Sequence variants of an antibody Fv against a Copia-like retrotransposon N-terminal domain

The target is a retrotransposon Copia-like N-terminal domain-containing protein from Pentapetalae, a large group of flowering plants. The sequence shown may be one domain of it.

Target sequence: MAIVNLLPPSKGDHPGHLLVPIKLNRTNYPYWSKSMIHALTAKNKIGFINGSIEQPSEKDQPTEYTLWNQRNNMILSWLTHSVEPDLAKGVIHAKTAYQVWEDFKDQFS

The binder is an antibody Fv, a heavy-chain and a light-chain variable domain, numbered sequentially along each chain.

Starting design: VH: EVKLVESEGGLVQPGSSMKFSCTASGFKIDYYSMAWVRQVPGKGLEWVANIASDGDITDYLDSLKSRFIISRDNAKNILYLQMSSLKSEDTATYYCARKSLGGLMFYWGQGTTLTVSS VL: DIVMTQSQKFMSTSVGDRVSVTCKASQNIGKDLAWYQQKPGQSPKALIYSASRRLSGVPDRFTGSGSGTDFTLTINNVQSEDLAYFCQQYNGSHSTFGGGTKLEIK

A model of the two together, with the target as the first chain:
């Protein structure tokens, strides 16, 4: 796992933050998805939604898992806040940002 | 491209055991709950079993709990269904499917047929 | 388990017709209902989720409606294929399906 992808969040990063200017709805997925990709790329977090940053073993790599889990949960919070609540059944229960991204793609693209 | 391919089916006698595998490509099953669903020819679909993404939670159609075991090997990207004490009513096409977070099944394998007959 | 009932196993129809396929849940499932289409020899394909929301790429001649226990898939301009339609509830941990409705075209 690349060390740059596990760097601490910046001081401006906030779990409740709306990362793009609009919430995902049925009609705006192309704009919303590109904006979110740009935002996550700028924060060096794109690997969490494209699968290139894999979840470490909690048992075998507990320190690496803890750092990964913090970033994954922050991105989950950003994704959850970026969608209108009535459109995303099950998102609150997701374990990975990767799965949320793929489910949004399946539903809205 | 998301793809699910079940192993070859077969003809077995009542009382036999059989194990199906489902090989996934185009995604990592690590991130998904997975399911087996079966269909008797010309009839409806019947959910068989679910397994959580890490394998810690399994769930079965009540009538199958004692005879069927769902499992997964995330490192190999393979889902399994072990079936024992097979009966003629287990004759069906078996599909593996990927579950969405909401419980929907957008991706299915091509299906594999089990025939249980003398 | 939640039992899903499709009371009509077969429906005779013609190309261009409008048909309604019904599905009833044994308990209130809100809008946690999906519709699947299955062509002969193929696996099911999802059409509708959340009772009324079409998946991307599904033609608007497919319309889902209902909530609670009674649900309908309306198919306008029926095509010349021998197709089956299944409902699925995903309200609980055990997904269950209806028995299916096959359209007999001609």
């Amino acid at each position: 796992m690349a060390i740059v992808n596990l760097l601490p969040p910046s001081k401006g990063d906030h779990p409740g933050h709306l990362l793009v200017p609009i919430k995902l709805n049925r009609t705006n997925y192309p704009y919303w998805s590109k904006s979110m990709i740009h935002a996550l790329t700028a924060k060096n977090k794109i690997g969490f939604i494209n699968g290139s940053i894999e979840q470490p073993s909690e048992k075998d790599q507990p320190t690496e898992y803890t750092l990964w889990n913090q970033r994954n949960n922050m991105i989950l919070s950003w994704l959850t806040h970026s969608v209108e609540p009535d459109l995303a059944k099950g998102v609150i229960h997701a374990k990975t940002a990767y799965q949320v991204w793929e489910d949004f793609k399946d539903q809205f693209s | 491209e998301v793809k699910l391919v079940e192993s070859e089916g077969g003809l077995v006698q009542p009382g036999s055991s059989m194990k199906f595998s489902c090989t996934a490509s185009g995604f990592k099953i690590d991130y998904y709950s997975m399911a087996w669903v079966r269909q008797v020819p010309g009839k409806g679909l019947e959910w068989v079993a679910n397994i959580a993404s890490d394998g810690d939670i399994t769930d079965y159609l009540d009538s199958l709990k004692s005879r069927f075991i769902i499992s997964r090997d995330n490192a190999k990207n393979i889902l399994y269904l072990q079936m024992s004490s097979l009966k003629s009513e287990d004759t069906a096409t078996y599909y593996c499917a990927r579950k969405s977070l909401g419980g929907l099944m957008f991706y299915w394998g091509q299906g594999t047929t089990l025939t249980v007959s003398s | 388990d939640i039992v899903m009932t499709q009371s009509q196993k077969f429906m005779s129809t013609s190309v261009g017709d409008r048909v309604s396929v019904t599905c009833k849940a044994s308990q209130n499932i809100g809008k946690d209902l999906a519709w699947y289409q299955q062509k002969p020899g193929q696996s099911p394909k999802a059409l509708i989720y959340s009772a009324s929301r079409r998946l991307s790429g599904v033609p608007d001649r497919f319309t889902g409606s209902g909530s609670g226990t009674d649900f309908t898939l309306t198919i306008n301009n029926v095509q010349s294929e021998d197709l089956a339609y299944f409902c699925q509830q995903y309200n609980g941990s055990h997904s269950t399906f209806g028995g299916g409705t096959k359209l007999e075209i001609k």

Every structure and binding effect below is computed; no binder described here has been made or tested.

The site centers on a target helix that includes Tyr98, Gln99, Val100, Glu102, Asp103, Asp106, Gln107 and Phe108, with nearby loops contributing Glu54, Lys95 and Thr96. In the starting model, the heavy chain covers most of it. In CDR-H1, Lys28 pairs with target Glu54, while Tyr31 and Tyr32 lie against Thr96, Tyr98 and Gln99. In CDR-H2, Asp54 pairs with target Lys95. In CDR-H3, Leu101 sits in a largely nonpolar patch, and Arg98, Phe106 and Tyr107 meet Asp106. The light chain touches the edge, near target Arg26, Lys89 and Ser109.

1. The first variant carries heavy-chain Tyr32 to Phe (CDR-H1), heavy-chain Gly102 to Lys (CDR-H3) and light-chain Ser56 to Gly (CDR-L2). Its predicted binding is about level with the starting design, which remains the current lead. Phe32 keeps the contact with target Gln99 and adds Tyr98 and Glu102. Lys102 finds little to hold, and Gly56 loses the side-chain hydrogen bond to the backbone of target Ser109. The retained aromatic ring probably explains why position 32 tolerates the edit.

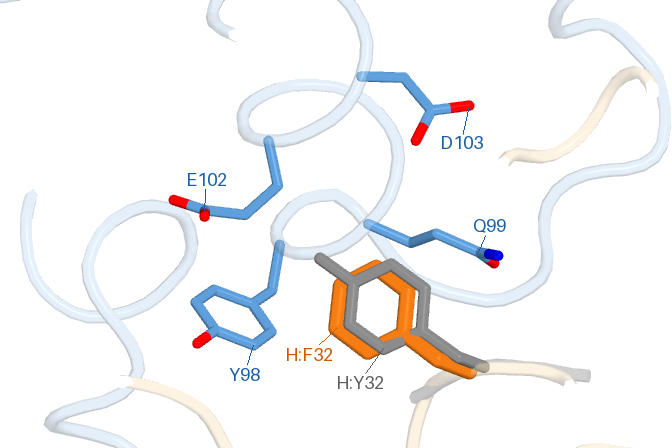
Heavy-chain Tyr32 to Phe, with the old side chain in gray, the new one in orange and target residues Tyr98, Gln99, Glu102 and Asp103 in blue. Each close-up shows one of several predicted models, with close polar atoms joined by dashes; the text counts only contacts that most of the models share.

2. This variant combines heavy-chain Tyr31 to Phe and Tyr32 to Trp with light-chain Asp32 to Asn (CDR-L1). Predicted affinity falls, and the current lead stays. There, Tyr31 packs against target Thr96 and Tyr98, Tyr32 against Gln99, and light-chain Asp32 pairs with Lys89. The variant's own placement is too uncertain to show what replaces these contacts. Tryptophan's extra bulk may be a burden at position 32, but the edits cannot be separated.

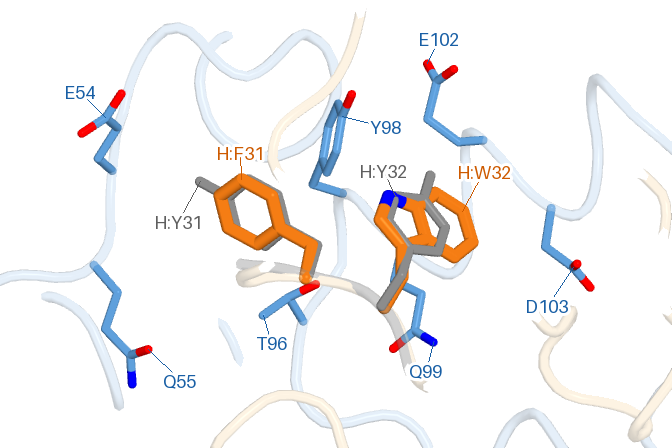
Heavy-chain Tyr31 to Phe and Tyr32 to Trp, near target residues Gln55, Thr96, Tyr98 and Gln99.

3. Here heavy-chain Tyr32 becomes Lys, heavy-chain Ser100 (CDR-H3) becomes Tyr and light-chain Arg53 (CDR-L2) becomes Leu. The combination is predicted to destabilize the complex severely, so the lead is unchanged. In the lead, Tyr32 rests on target Gln99, Ser100 makes only marginal contact, and light-chain Arg53 pairs with Asp86 while sitting close to the like-charged Arg26. No reliable pose emerges for the variant, and the known contacts do not say which edit does the damage.

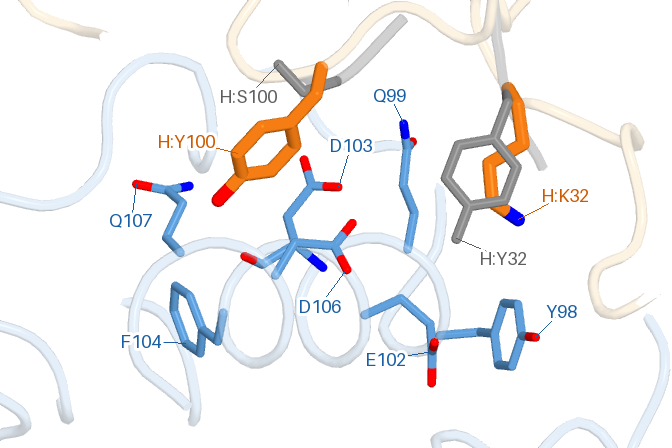
Heavy-chain Tyr32 to Lys and Ser100 to Tyr, laid onto the earlier design's pose near target residues Gln99, Asp103 and Asp106.

4. The next variant takes heavy-chain Tyr31 to Arg, Tyr32 to His and Phe106 (CDR-H3) to Trp. Computed binding drops sharply, and the lead is kept. The lost residues are the two tyrosines over target Thr96, Tyr98 and Gln99, and a phenylalanine lying against Asp106 and Gln107. The model gives no trustworthy replacement contacts. A charged arginine may suit the uncharged surface at Thr96 and Tyr98 poorly, though the blame could lie with any of the three.

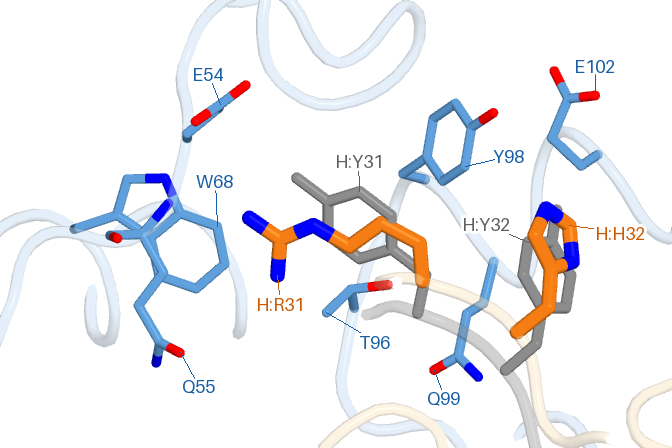
Heavy-chain Tyr31 to Arg and Tyr32 to His, near target residues Gln55, Thr96, Tyr98 and Gln99.

5. This variant pairs heavy-chain Tyr107 to Lys (CDR-H3) with two light-chain edits, Tyr49 to Thr (framework) and Arg53 to Ile. Predicted affinity neither rises nor falls appreciably, and the current lead stays. Lys107 gives up Tyr107's hydrogen bond and packing at target Asp106, and Thr49 keeps only a trace of the contact with Gln107. In return, Ile53 packs against Arg26 and Phe108, and light-chain Leu55 and Ser56 gain contacts with Gln107 and Phe108. These nonpolar gains may offset the losses.

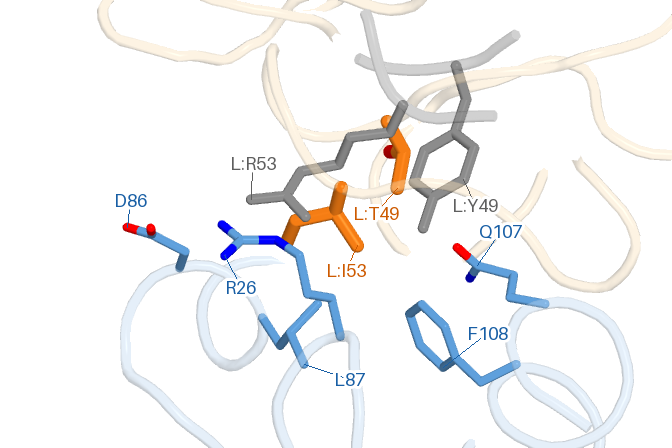
Light-chain Arg53 to Ile and Tyr49 to Thr, near target residues Arg26, Asp86, Gln107 and Phe108.

6. Three heavy-chain edits come together: Lys28 to Pro (CDR-H1), Tyr32 to Phe and Phe106 to Arg. Predicted binding is far weaker, and the lead does not change. The lead's Lys28 pairs with target Glu54, and its Phe106 packs on Asp106 and Gln107; the variant's pose is too unsure to compare. Tyr32 to Phe is also present in the near-neutral first variant, which turns suspicion toward the other two edits. Arginine's charge would seem to suit Asp106, so the contacts leave the loss unexplained.

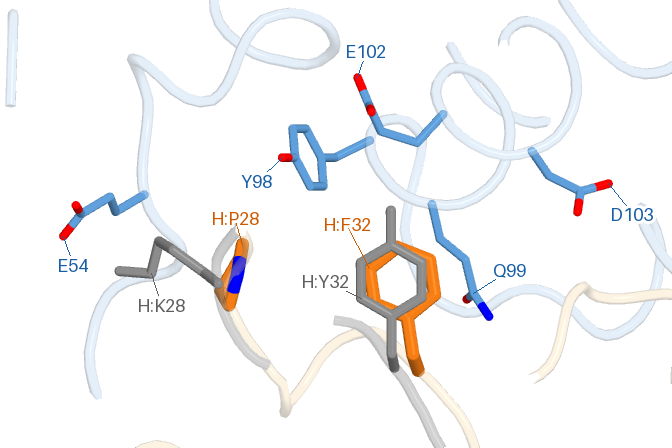
Heavy-chain Tyr32 to Phe and Lys28 to Pro, near target residues Glu54, Tyr98 and Gln99.

7. Heavy-chain Tyr31 to Arg, heavy-chain Asp54 to Ile (CDR-H2) and light-chain Arg53 to Ser make up this variant. It is predicted to destabilize the complex by a wide margin, leaving the lead in place. Asp54 forms a salt bridge with target Lys95 in the lead, and isoleucine has no charge with which to replace it. That is a plausible part of the loss, but Tyr31 changes too, and no confident model shows the new arrangement.

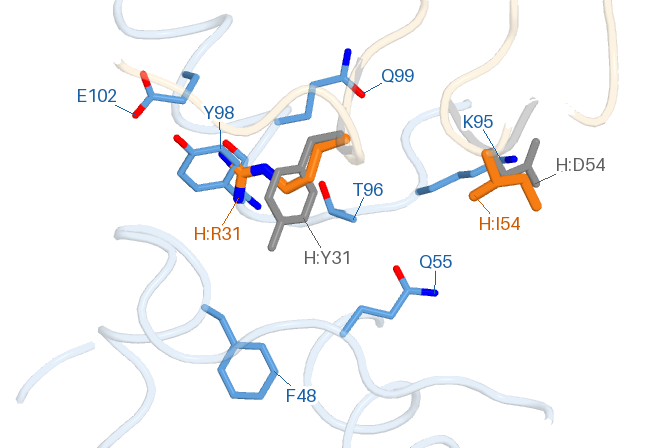
Heavy-chain Tyr31 to Arg and Asp54 to Ile, laid onto the earlier design's pose near target residues Lys95, Thr96 and Tyr98.

8. Heavy-chain Lys28 to Leu, heavy-chain Tyr32 to Met and light-chain Arg53 to Asn are tried together. Computed binding goes up, and this variant becomes the current lead. Lys28's salt bridge with target Glu54 disappears; Leu28 instead packs on Gly51 and Tyr98, and its backbone hydrogen-bonds to Tyr98. Met32 spreads across Tyr98, Gln99 and Glu102, while Asn53 packs on Arg26. Leucine and methionine probably suit the aromatic face of Tyr98, although the edits' shares remain unknown.

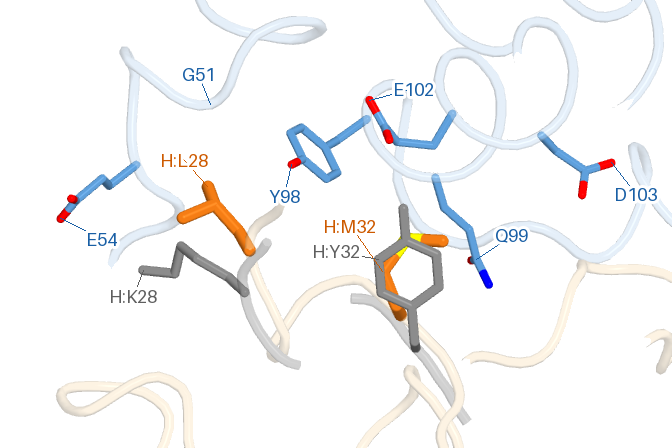
Heavy-chain Tyr32 to Met and Lys28 to Leu, near target residues Gly51, Glu54, Tyr98, Gln99 and Glu102.

9. From the new lead, heavy-chain Tyr31 becomes Leu, light-chain Asp32 becomes His and light-chain Tyr90 (CDR-L3) becomes Lys. Predicted affinity falls steeply, so the lead holds. In that lead, the Tyr31 side chain hydrogen-bonds to the backbone of target Gln55 and packs on Gln55, Thr96 and Tyr98. Leucine cannot form that hydrogen bond, a likely contributor. Light-chain Asp32 and Tyr90 both touch Lys89, and the variant's uncertain pose leaves their roles open.

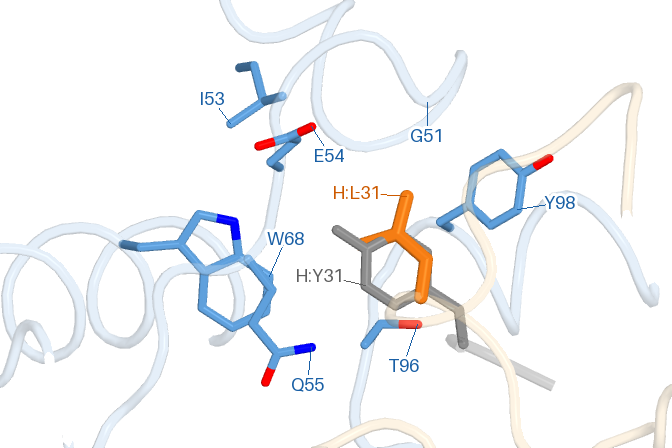
Heavy-chain Tyr31 to Leu, near target residues Gln55, Thr96 and Tyr98.

10. This variant has heavy-chain Asp30 to Arg (CDR-H1) and light-chain Asp32 to Asn. It is predicted to stabilize the complex and becomes the current lead. Asp30 has no steady contact with the target, whereas the Arg30 side chain hydrogen-bonds to the backbone of Gln55. Light-chain Asn32 gives up the salt bridge and packing at target Lys89. The new polar contact may account for the gain, and the light-chain salt bridge appears dispensable here.

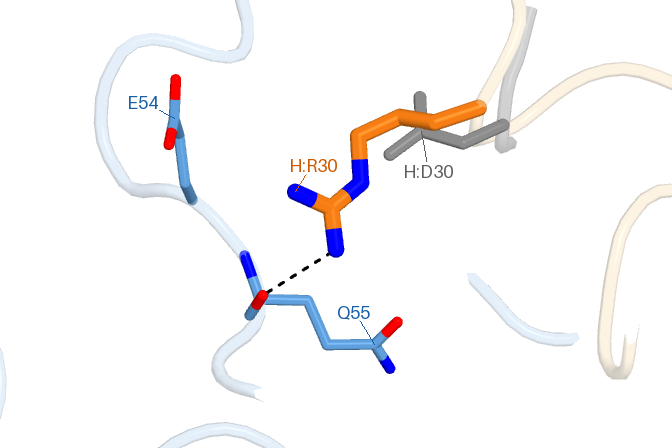
Heavy-chain Asp30 to Arg, near target residues Glu54 and Gln55.

11. Heavy-chain Asp54 to Arg and Phe106 to Leu form the next variant. Predicted binding is much weaker, and the lead stands. Asp54 lies against target Lys95, so arginine there sets two positive charges near each other, which probably hurts. Phe106, on target Asp106 and Gln107, changes as well, and without a dependable pose its part cannot be judged.

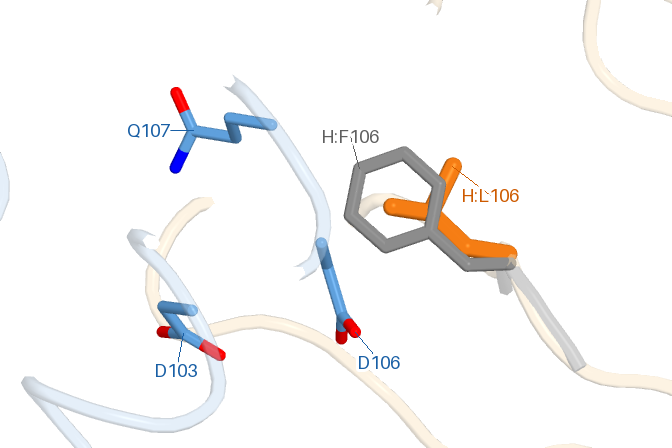
Heavy-chain Phe106 to Leu, near target residues Asp103, Asp106 and Gln107.

12. Next, heavy-chain Ser53 (CDR-H2) becomes Arg, Leu101 (CDR-H3) becomes Ala and Tyr107 becomes Ser. The complex is predicted to be heavily destabilized, and the lead remains. Leu101 packs on target Ala94, Gln99, Val100 and Asp103, with its backbone hydrogen-bonded to Asp103. Alanine is too small to cover the same surface, a reasonable partial explanation. Ser53 makes only light contact with Gln99, and Tyr107 bonds to Asp106; the model does not resolve what any replacement does.

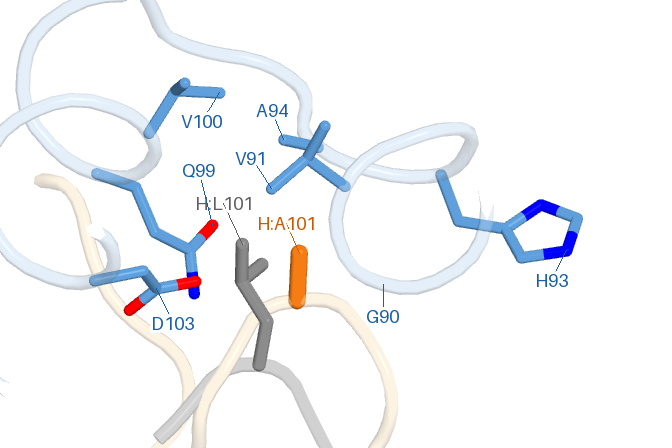
Heavy-chain Leu101 to Ala, near target residues Ala94, Gln99, Val100 and Asp103.

13. Heavy-chain Leu101 to His and Phe106 to Tyr join light-chain Asn53 to Asp. Computed binding goes down, and the lead is retained. His101 keeps only Asp103 of the old leucine contacts, and Tyr106 keeps Asp106 but loses Gln107. Asp53 has no steady contact, and light-chain Tyr49 loses a hydrogen bond to target Arg26. Histidine's polarity probably fits the patch around Ala94 and Val100 less well than leucine does.

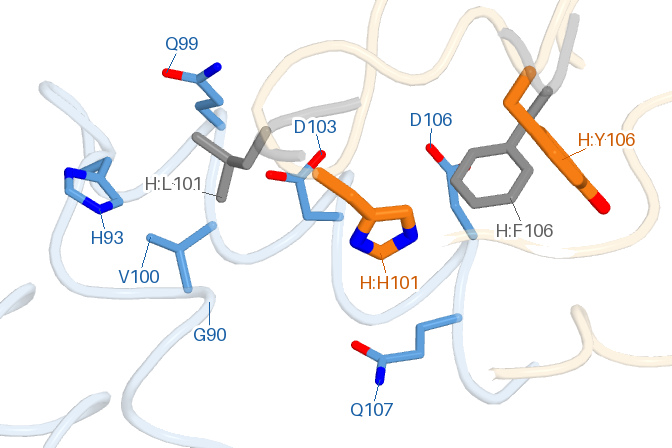
Heavy-chain Leu101 to His and Phe106 to Tyr, near target residues Gln99, Val100, Asp103, Asp106 and Gln107.

14. This variant contains heavy-chain Leu104 to Thr (CDR-H3), heavy-chain Phe106 to Asn and light-chain Lys31 to Asn (CDR-L1). Predicted binding is stronger, and the variant becomes the current lead. Asn106 exchanges Phe106's packing for a hydrogen bond to target Asp106, a partner that suits a small polar side chain. Light-chain Leu55 now packs on Asp106, and Ser56 gains a backbone-to-backbone hydrogen bond there. Positions 104 and 31 have no steady target contact before or after, so any effect of theirs is unexplained.

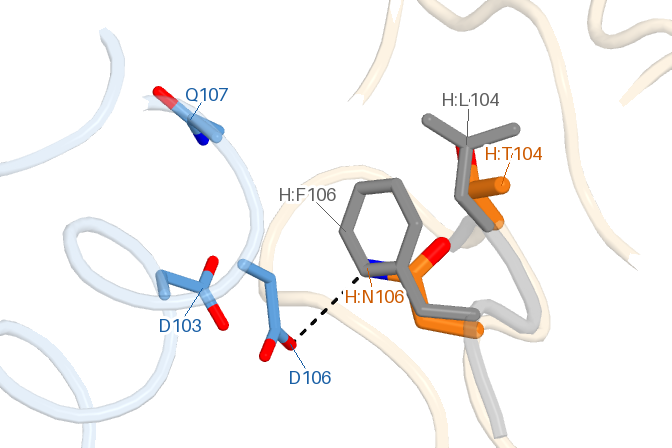
Heavy-chain Phe106 to Asn and Leu104 to Thr, near target residues Asp103, Asp106 and Gln107.

15. Heavy-chain Ile29 to Leu, Ser33 to Pro (both CDR-H1) and Ala52 to Ser (CDR-H2) are changed at once. Predicted affinity is essentially unchanged, and the lead stays. Positions 29 and 52 do not steadily touch the target, and position 33 only grazes Gln99 with either residue. Arg30 packing on Gln55 and an Asp56 salt bridge with Lys95 appear in the model, without a clear predicted benefit.

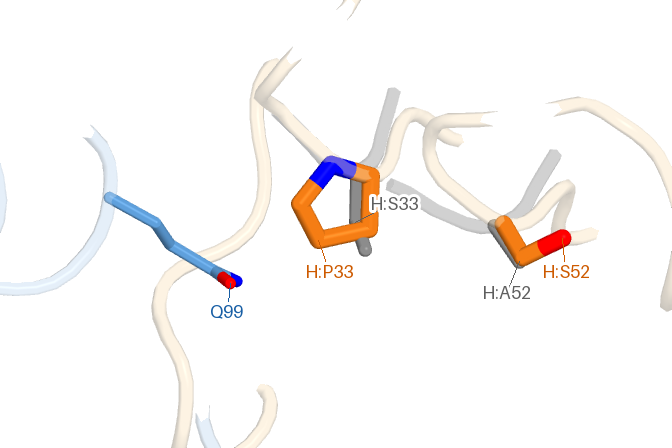
Heavy-chain Ser33 to Pro and Ala52 to Ser, with target residue Gln99.

16. Heavy-chain Ala52 to Ser recurs, now with Asp56 to Ser (CDR-H2). Predicted binding is again about the same, and the lead is not replaced. Neither position has a steady target contact before or after the edits, which probably explains the small effect.

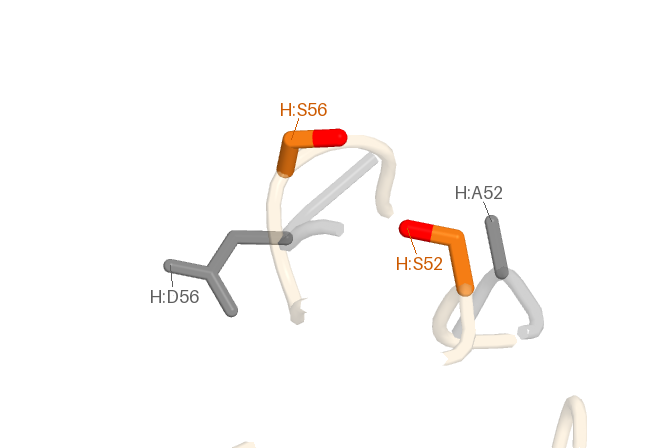
Heavy-chain Ala52 to Ser and Asp56 to Ser, with no target residue close enough to be drawn.

The best design overall is the variant from paragraph 14, whose predicted binding is far stronger than that of the starting design.

Final design: VH: EVKLVESEGGLVQPGSSMKFSCTASGFLIRYMSMAWVRQVPGKGLEWVANIASDGDITDYLDSLKSRFIISRDNAKNILYLQMSSLKSEDTATYYCARKSLGGTMNYWGQGTTLTVSS VL: DIVMTQSQKFMSTSVGDRVSVTCKASQNIGNNLAWYQQKPGQSPKALIYSASNRLSGVPDRFTGSGSGTDFTLTINNVQSEDLAYFCQQYNGSHSTFGGGTKLEIK

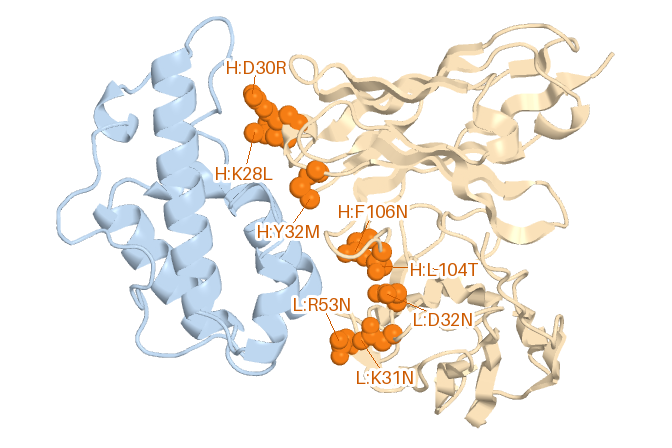
The whole final complex, with the target in pale blue, the binder in pale orange and the side chains that differ from the start as orange spheres.

The predictions favor a binder that reads this target mainly through its heavy chain. In CDR-H1, nonpolar Leu28 and Met32 suit the surface around target Tyr98, Arg30 reaches the backbone of Gln55, and Tyr31 is best kept: every variant that changes it is predicted to be worse, though always alongside other edits. In CDR-H2, position 54 favors a negative charge facing Lys95; isoleucine and arginine both appear in much weaker variants. In CDR-H3, Leu101 fits the patch around Ala94 and Val100 better than alanine or histidine seems to, while Arg98 pairs with Glu102 and Asp106. Asparagine suits position 106, where arginine, tryptophan, leucine and tyrosine all occur in losing combinations. Tyr107 contacts Asp106, but its replacement by lysine is tolerated in one combination. On the light chain, Tyr49, Leu55 and Ser56 support the edge near Arg26, Asp106 and Ser109, and the salt bridge to Lys89 looks expendable. Because edits came in groups, these preferences are leads to test singly, not settled rules.